Stepwise replacements in a nanobody against a TrkA C-terminal domain-containing protein

The target is a TrkA C-terminal domain-containing protein from Streptomyces; the sequence used may be one domain of it. Domains of this family are commonly found in proteins that regulate potassium transport.

Target sequence: MARCAGFDYALVRTVAPDLVTSIPLGRGQVRSKYGVTVVGIERPGEDFTYATAETVVQKGVVIVVTGKTHAVETFAELS

The binder is a nanobody, a single antibody domain that usually contacts its target through three loops, CDR1, CDR2 and CDR3. Its residues are numbered sequentially along the chain, not by an antibody scheme.

Starting binder sequence: EVQLVESGGGVVQPGGSLRLSCVASRIIESDDLFAWYRQTPGNQRDWLATIGEGDSTDYADSVKGRFTVSRDNAKNTVYLQMNSLRPEDTALYYCRDVDYDYWGQGTLVTVSS

Here is the predicted structure of the unmutated complex.
Amino acid sequence: MARCAGFDYALVRTVAPDLVTSIPLGRGQVRSKYGVTVVGIERPGEDFTYATAETVVQKGVVIVVTGKTHAVETFAELS
Amino acid sequence: EVQLVESGGGVVQPGGSLRLSCVASRIIESDDLFAWYRQTPGNQRDWLATIGEGDSTDYADSVKGRFTVSRDNAKNTVYLQMNSLRPEDTALYYCRDVDYDYWGQGTLVTVSS
Repeated sequence: MARCAGFDYALVRTVAPDLVTSIPLGRGQVRSKYGVTVVGIERPGEDFTYATAETVVQKGVVIVVTGKTHAVETFAELS
Repeated sequence: EVQLVESGGGVVQPGGSLRLSCVASRIIESDDLFAWYRQTPGNQRDWLATIGEGDSTDYADSVKGRFTVSRDNAKNTVYLQMNSLRPEDTALYYCRDVDYDYWGQGTLVTVSS
């Protein structure tokens, strides 16, 4: 069975940790400090939308993050 | 637990200046992210500025060029220098320790002729 060892990345839905909320995603240190990129958000009662650097996430919102598997798993445990 | 105490608010005329201070109860490290917000009654807190790793700063368009965030890690203090103040800058100003999601109680700035 061939393994995709060069694809050690994950895509995970998680409730946004407080440190991501109330600040434009591009102004935080999420990528530089935690190694993940927020690619989307799911607000209550709404469909998935793509995130941008100007996106502001409110408490209780679900985000979709990507990055290396260990970084994503560690980040998801913050919430 | 981290405590943040804002100070320096007051009443000032349009065009005036104020410097706000935020004293943290912990040692501030070079990679810590602090932010300033303001809030008017009935509205959400608006993000204004951040200071992060390497004293890198960023600002909301509404205050860029007029406000400057800085910090003095030896004093565990973050500052917001506010120049060219306008009546619409009247608000309760908050400091936030972003990684821990701690907020101060705020300091009131009133810009009034």

All structures and binding outcomes described here are computed; none has been measured.

In the starting model, the nanobody sits mainly on the target's stretch from D18 to Y34. In CDR1, the backbone of binder D31 hydrogen-bonds to target Q29 and K33, and binder L33 rests against target G28 and Q29. From the framework, binder Y37 meets target S22, and binder W47 covers target I23, P24 and R27. In CDR2, binder T50 touches target I23, the backbone of binder E53 bonds to target Q29, and binder D58 forms a salt bridge with target R27. In CDR3, the side chain of binder R96 bonds to the backbone of target D18 and T21, binder V98 lies on target L19, and binder D99 pairs with target K33 and bonds to target Y34. Binder D101 has a mixed position: it forms a salt bridge with target K59 but lies close to target D18, which carries the same negative charge.

Each step below is compared with the template, the best design so far.

1. Step 1 introduces D31→A/L33→F/D58→N/D101→S, which is predicted to impair binding by a wide margin; the template stays as it is. In the template, binder L33 lies against target G28 and Q29, D31 bonds to target Q29 and K33 through its backbone, D58 pairs with target R27, and D101 sits between target D18 and K59. The model finds no reliable placement for the variant, so its new contacts cannot be read. Phenylalanine's extra bulk at position 33 may contribute, but the four replacements are not separated.

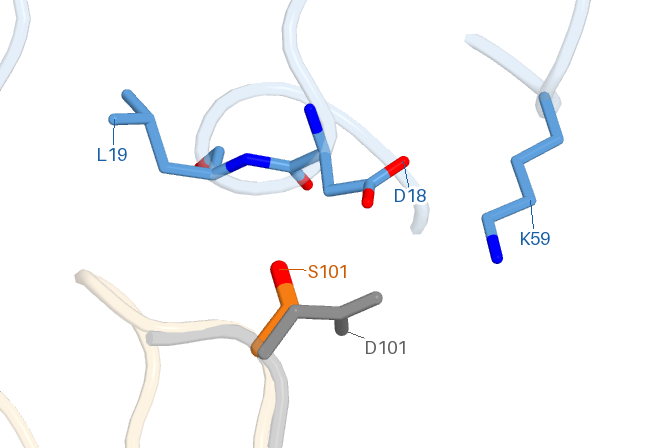
Binder D101→S, with the old side chain in gray, the new one in orange and target residues D18, L19 and K59 in blue; the variant is laid onto the earlier design's pose. Throughout, dashed lines are the polar contacts of just the one model drawn; the description keeps to bonds found in a majority of the models.

2. Step 2 introduces R96→Y/D101→A, both in CDR3. In this model, the pair appears to leave the binder worse at binding the target, and the template is kept. Binder R96 had reached the backbone of target D18 and T21 with its side chain. In the variant the nanobody sits differently: Y96 only grazes target K33 and T74, while A101 rests on T74. Tyrosine lacks arginine's positive charge, which may be part of the loss, though the changed pose involves both replacements.

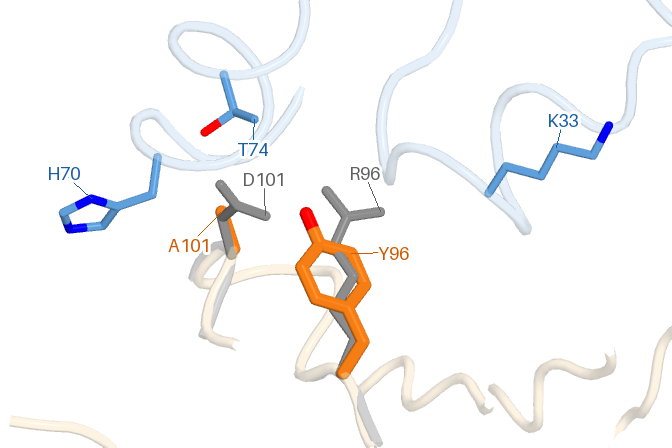
Binder R96→Y and D101→A, with target residues K33, H70 and T74; the old binder is laid onto the new pose.

3. Step 3 is the template carrying D31→E/D32→I/L33→A/T50→N, which is predicted to underperform it badly; nothing is carried forward. Three of these positions are in CDR1 and one, T50, is in CDR2. Binder L33 and T50 supply contacts with target G28, Q29 and I23, whereas D32 only skims target K33. No trustworthy pose emerges for the variant. Alanine offers much less nonpolar surface than leucine, a plausible but unisolated cause.

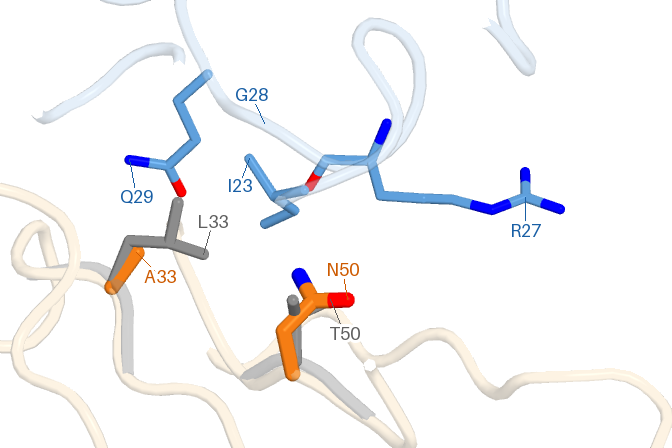
Binder T50→N and L33→A, with target residues I23, R27, G28 and Q29; the variant is laid onto the earlier design's pose.

4. If D31→G/Y59→N/D99→E/D101→N is introduced, the predicted verdict for binding is improvement, and this variant becomes the template. At position 31 the backbone bond to target K33 remains, but the one to Q29 goes. Binder N59, in CDR2, gains a backbone bond to target R27, and the unchanged S56 now bonds to target Q29. E99 keeps the salt bridge with target K33 but loses the bond to Y34. N101 gives up the salt bridge with target K59 and hydrogen-bonds to D18 instead. Removing a negative charge beside target D18 probably helps, although the gain belongs to the set of four.

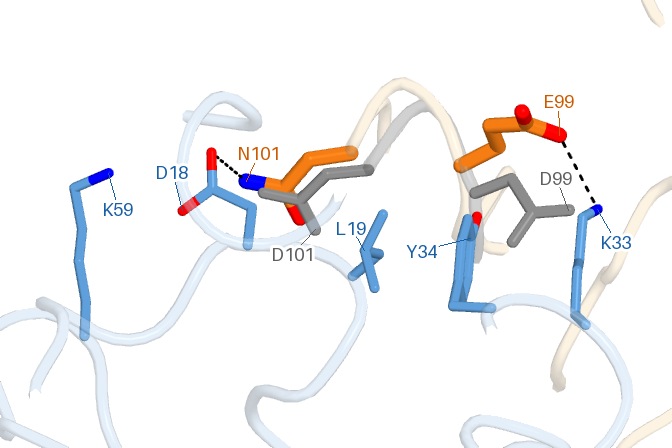
Binder D99→E and D101→N, with target residues D18, L19, K33, Y34 and K59.

5. What the D32→E/G52→A variant does to binding, relative to the template, is reduce it, according to the prediction; the template does not change. Neither position has more than a light contact to begin with: binder D32 brushes target K33, and G52, in CDR2, brushes target Q29. E32 loses its touch and A52 keeps its own. The larger change is among their neighbors, where L33, E53 and S56 all lose their contacts with target Q29. Both new side chains are larger than the old ones, which may disturb the loops, but the model does not show which one matters.

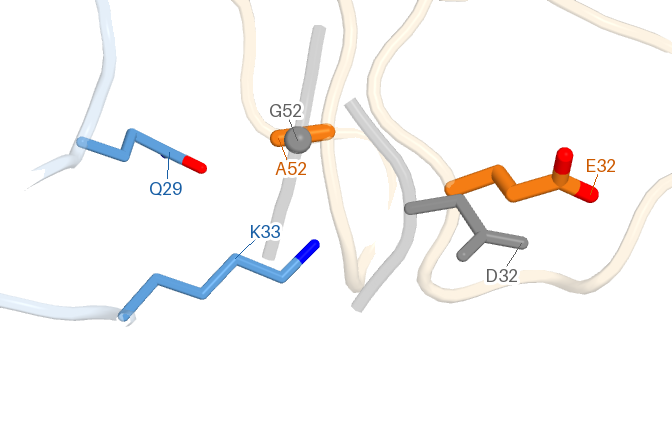
Binder G52→A and D32→E, with target residues Q29 and K33.

6. Step 6 makes a single replacement, G31→K in CDR1, which is predicted to make no real difference to binding; the template is retained. The contact at this position is a hydrogen bond from the binder's backbone to target K33, and it is present both before and after. Because the side chain does not make that bond, changing it can leave the contact intact. The added positive charge brings no evident benefit near a target lysine.

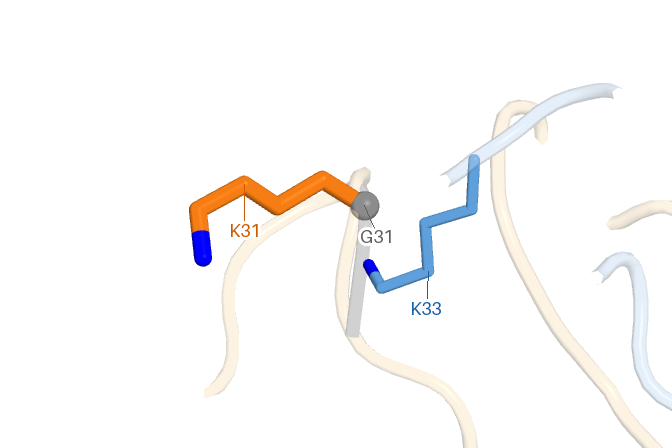
Binder G31→K, with target residue K33.

7. Step 7 introduces L33→I/D58→I. In this model, the pair appears to leave the binder much worse at binding the target, so the template stands. Binder L33 had lain on target G28 and Q29, and binder D58 had formed a salt bridge with target R27. The variant's position on the target is not predicted with any certainty. Isoleucine at 58 places a bulky nonpolar side chain opposite a positively charged one, a likely handicap, but the change at 33 cannot be excluded as the cause.

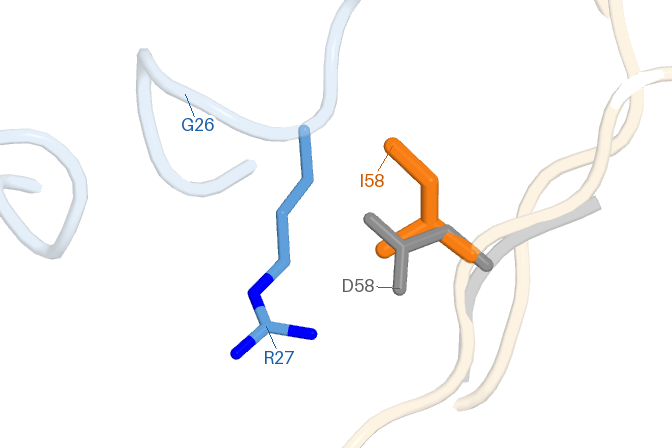
Binder D58→I, with target residues G26 and R27; the variant is laid onto the earlier design's pose.

8. Step 8 is the template carrying N59→Y/V98→L/E99→N/N101→D, which is predicted to underperform it by a large margin; the template is unchanged. Binder Y59 loses the backbone bond to target R27, and L98 has only light contact where V98 had rested firmly on target L19 and I23. N99 no longer forms a salt bridge with target K33. D101 still touches target D18 but loses its hydrogen bond. The charge changes probably hurt, with an attraction lost at K33 and a like charge restored beside D18, but no single replacement can be blamed.

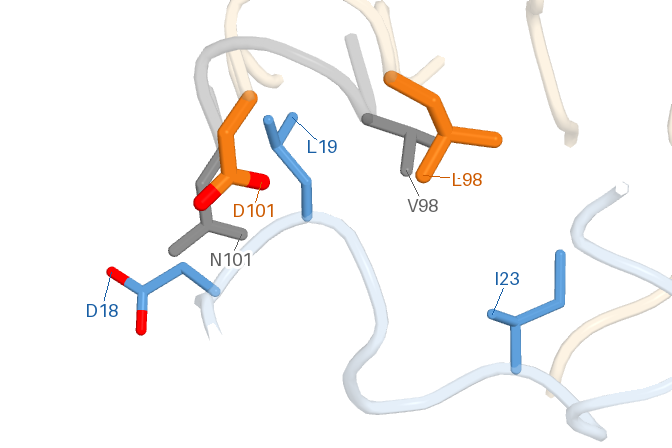
Binder N101→D and V98→L, with target residues D18, L19 and I23.

9. If D58→G/E99→D is introduced, the predicted verdict for binding is improvement, and the pair is carried forward. Binder G58 gives up the salt bridge with target R27 and now only skims it, while the neighboring T57 gains a backbone bond to that arginine. D99 keeps the salt bridge with target K33, lies closer against it, and bonds to target Y34. The backbone of G31 also regains its bond to target Q29. Some contacts disappear: W47 from I23, S56 from Q29 and N59 from R27. The shorter acid at 99 may suit K33 and Y34 better, but its share of the gain is not isolated.

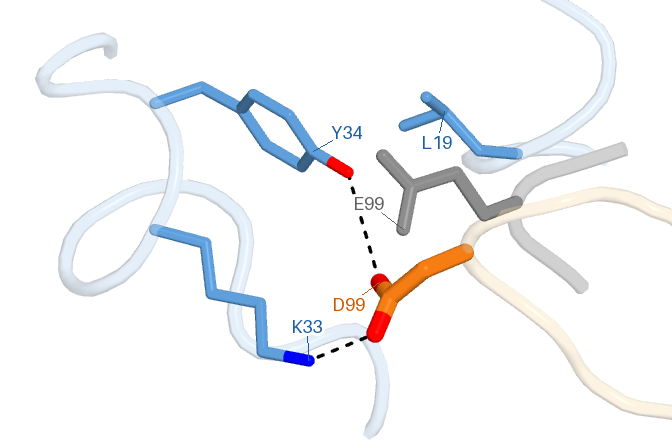
Binder E99→D, with target residues L19, K33 and Y34.

10. What the G31→D/G58→D/N59→Y/D99→N variant does to binding, relative to the template, is reduce it greatly, by prediction; the template holds. The first three replacements restore starting residues, while the fourth is in CDR3, where D99 pairs with target K33 and bonds to Y34. The model cannot place this variant dependably. Asparagine is uncharged and cannot keep the salt bridge with K33, which is a reasonable partial explanation for a result shared by four changes.

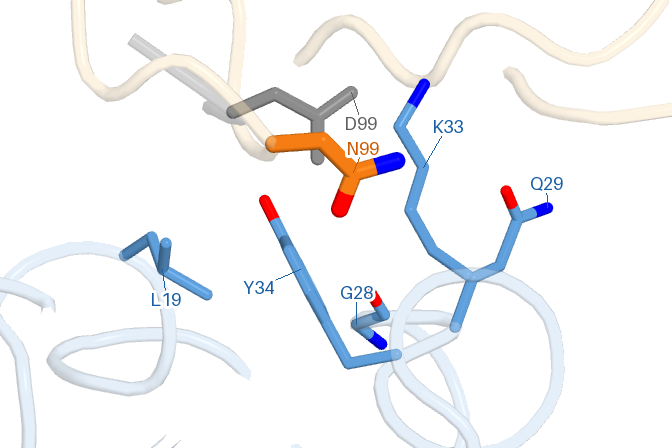
Binder D99→N, with target residues L19, G28, Q29, K33 and Y34.

11. Step 11 introduces G52→D/S56→G/T57→I/V98→G, which is predicted to impair binding severely, leaving the template in place. Three positions are in CDR2: G52 brushes target Q29, S56 has no steady contact, and T57 bonds to target R27 through its backbone. The fourth, V98 in CDR3, lightly touches target L19 and I23. The variant yields no dependable interface to compare. Glycine at 98 removes a nonpolar side chain facing nonpolar target residues, which may matter, but the group is not resolved.

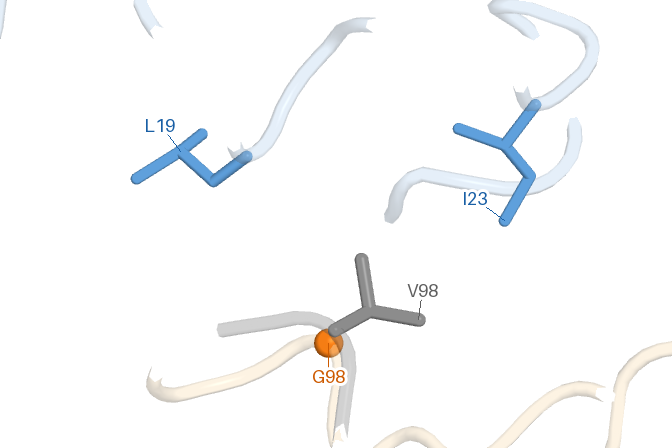
Binder V98→G, with target residues L19 and I23; the variant is laid onto the earlier design's pose.

12. Step 12 introduces D32→N/L33→D, neighbors in CDR1. In this model, they appear to leave the binder far worse at binding the target, and the template is kept. Binder D32 makes only slight contact with target K33; L33 does more, lying on target G28 and Q29. The bound arrangement of the variant is left uncertain. Replacing a nonpolar leucine with a charged aspartate is the more drastic change and a likely contributor, though not a proven one.

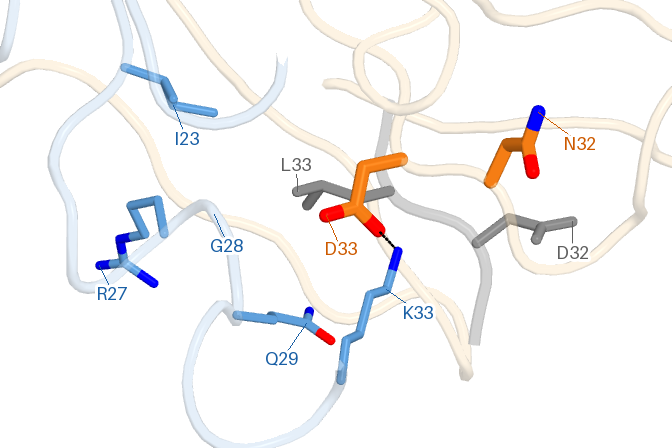
Binder L33→D and D32→N, with target residues I23, R27, G28, Q29 and K33.

13. Step 13 is the template carrying D32→E/G52→A/T57→N/G58→S, which is predicted to underperform it by a wide margin; none of the four is adopted. Binder S58 does gain something, a hydrogen bond to target R27 and closer contact with it. Elsewhere, N57 loses the backbone bond to R27, G31 and E53 lose theirs to target Q29, and D99 loses its bond to target Y34. The new polar contact with the arginine evidently does not compensate for these losses in the model.

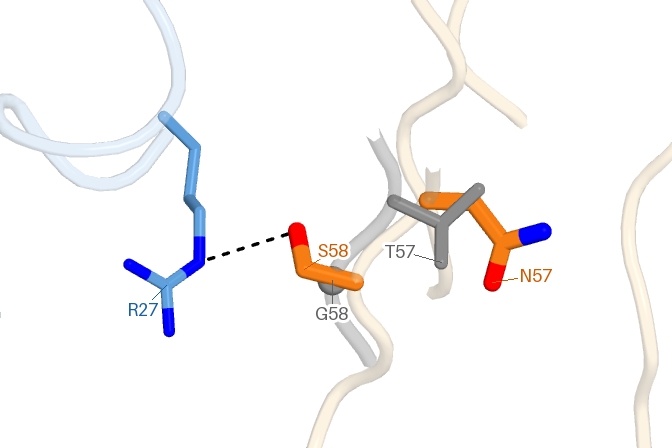
Binder G58→S and T57→N, with target residue R27.

14. If N101→D alone is introduced, the predicted verdict for binding is strong impairment, and the template remains. Binder N101, in CDR3, lies against target D18 and hydrogen-bonds to it. With aspartate there, the model no longer gives a pose that can be relied on. Two negative charges side by side should repel, which is the likely reason, and here no other replacement clouds the comparison.

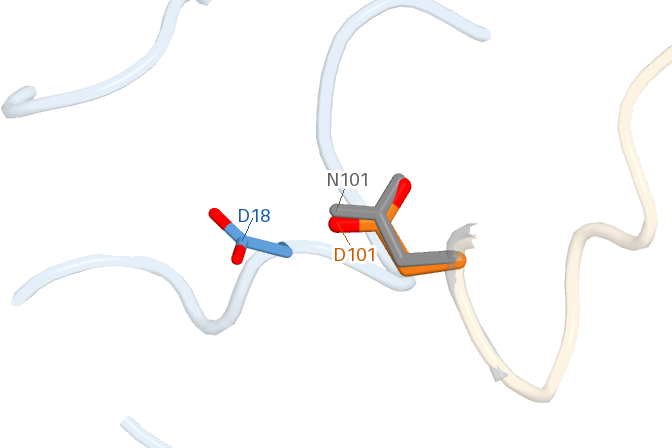
Binder N101→D, with target residue D18; the variant is laid onto the earlier design's pose.

15. What the G58→S/R96→A variant does to binding, relative to the template, is reduce it heavily, by prediction; the template is unaltered. Binder G58 only skims target R27, whereas the side chain of R96 bonds to the backbone of target D18 and T21. The variant's contacts cannot be assigned with confidence. Alanine has no polar group with which to replace arginine's bonds, so R96→A is a probable contributor, although S58 is changed at the same time.

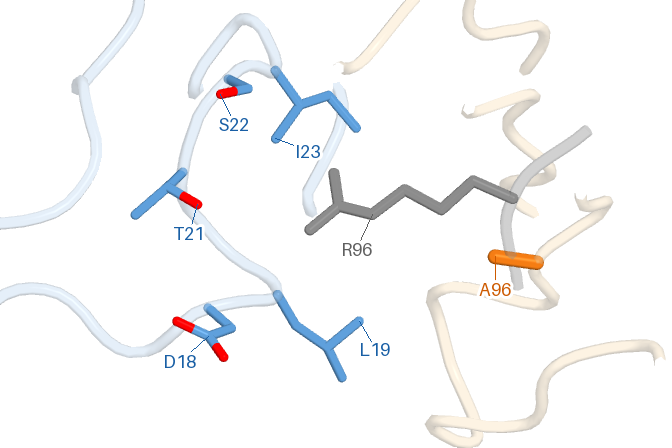
Binder R96→A, with target residues D18, L19, T21, S22 and I23.

16. Step 16 makes one replacement, T50→S in CDR2, which is predicted to improve binding; the variant becomes the template. Binder T50 had rested on target R27. S50 touches R27 and I23 only lightly, but two neighbors do more, with both L33 and W47 now lying against target I23. Serine is smaller than threonine, which may give these larger nonpolar side chains room to approach the isoleucine.

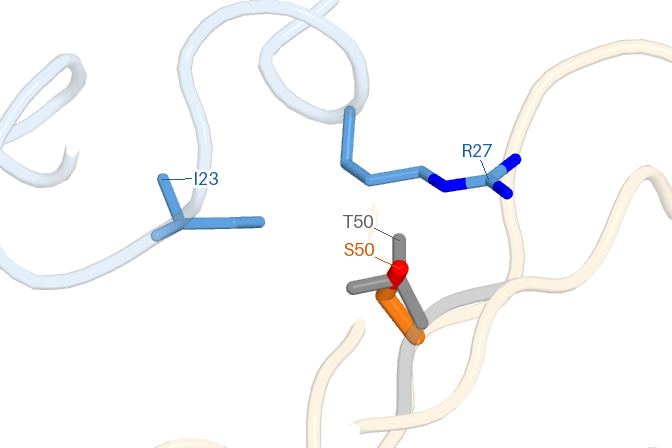
Binder T50→S, with target residues I23 and R27.

17. Step 17 introduces D32→N/S56→D/G58→L/R96→S. In this model, the set appears to leave the binder much worse at binding the target, and the template does not move. Binder D32 lightly touches target K33, S56 and G58 lightly touch target R27, and R96 holds the backbone of target D18 and T21. No firm prediction of the variant's pose is available. Serine is shorter than arginine and uncharged, so the loss of R96 may weigh most, but this remains an inference from a group of four.

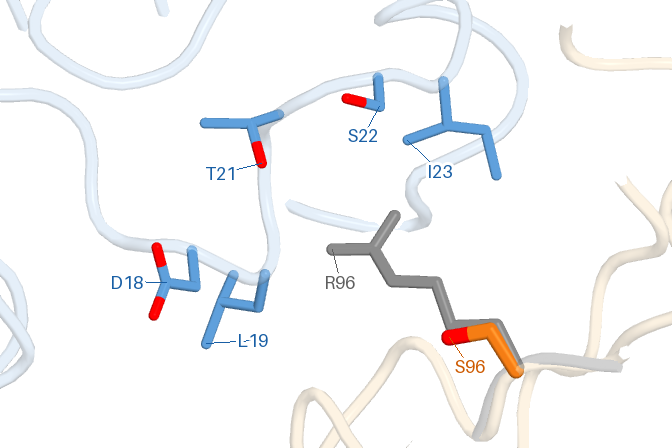
Binder R96→S, with target residues D18, L19, T21, S22 and I23; the variant is laid onto the earlier design's pose.

18. Step 18 is the template carrying G58→D alone, which is predicted to underperform it; the template is retained. Binder D58 forms a salt bridge with target R27 and lies against it, where G58 had barely made contact. In exchange, L33 loses its hold on target I23, and the backbone of T57 loses its bond to R27. The attraction between opposite charges is real chemistry, but in this model it does not appear to repay what the neighboring residues give up.

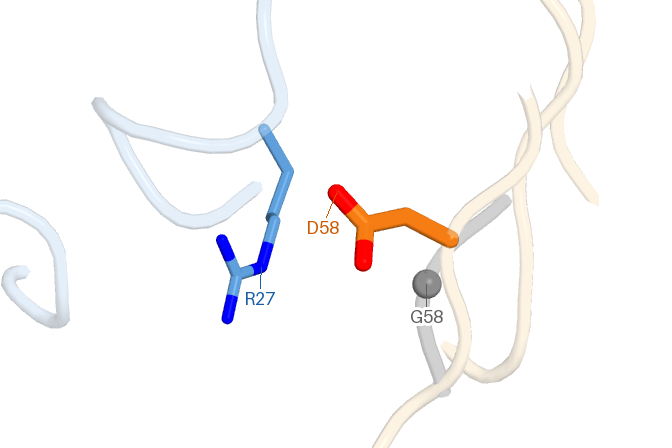
Binder G58→D, with target residue R27.

The best design overall is the one formed at step 16. It differs from the starting binder by D31→G, T50→S, D58→G, Y59→N and D101→N, with aspartate back at position 99, and it is predicted to bind far better than the start.

Final binder sequence: EVQLVESGGGVVQPGGSLRLSCVASRIIESGDLFAWYRQTPGNQRDWLASIGEGDSTGNADSVKGRFTVSRDNAKNTVYLQMNSLRPEDTALYYCRDVDYNYWGQGTLVTVSS

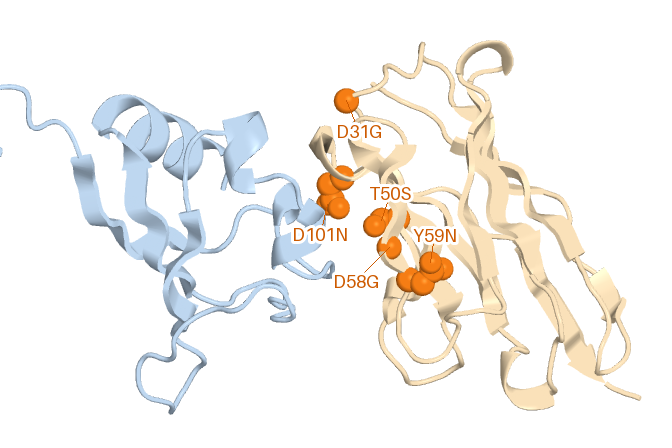
The whole final complex, with the target in pale blue, the binder in pale orange and the side chains that differ from the start as orange spheres.

What the target wants from a binder, as far as these predictions show, is a nonpolar center with well-placed polar contacts around it. Target I23 lies at that center, where binder L33 and W47 meet it. The predictions favor leucine at 33: phenylalanine, alanine, isoleucine and aspartate all occur in variants predicted to do much worse, though never alone. W47 and Y37 are never varied, so their importance is suggested only by their contacts. Next to them, position 50 favors a small side chain; serine is predicted to do better than threonine in a direct comparison.

In CDR3, the predictions favor a long, positively charged arginine at 96, reaching the backbone of target D18 and T21. Tyrosine, alanine and serine there all accompany predicted losses. Valine at 98 suits nonpolar target L19, and neither leucine nor glycine appears in a variant predicted to gain. Position 99 favors an acid facing target K33. Both aspartate and glutamate occur in designs with predicted gains, while asparagine occurs only in variants predicted to be poor. Position 101 favors asparagine, neutral and polar, beside target D18. Returning it to aspartate is predicted to be strongly unfavorable even as a lone change, so a negative charge there is best avoided.

CDR1 and CDR2 also contribute through their backbones, at G31, E53 and T57, to target Q29, K33 and R27. These contacts may depend on loop shape as well as side-chain identity. Position 31 is predicted to tolerate glycine or lysine about equally. At 58, the predictions favor glycine over aspartate in the final setting, despite the salt bridge that aspartate makes with R27, and bulky nonpolar residues there appear only in groups predicted to fail. Changes at 32, 52, 56 and 57 never accompany a predicted gain, but none is tested alone, so leaving them as they are is the cautious choice. The broader lesson the predictions favor is that a new contact is worth adding only if the neighboring contacts survive it.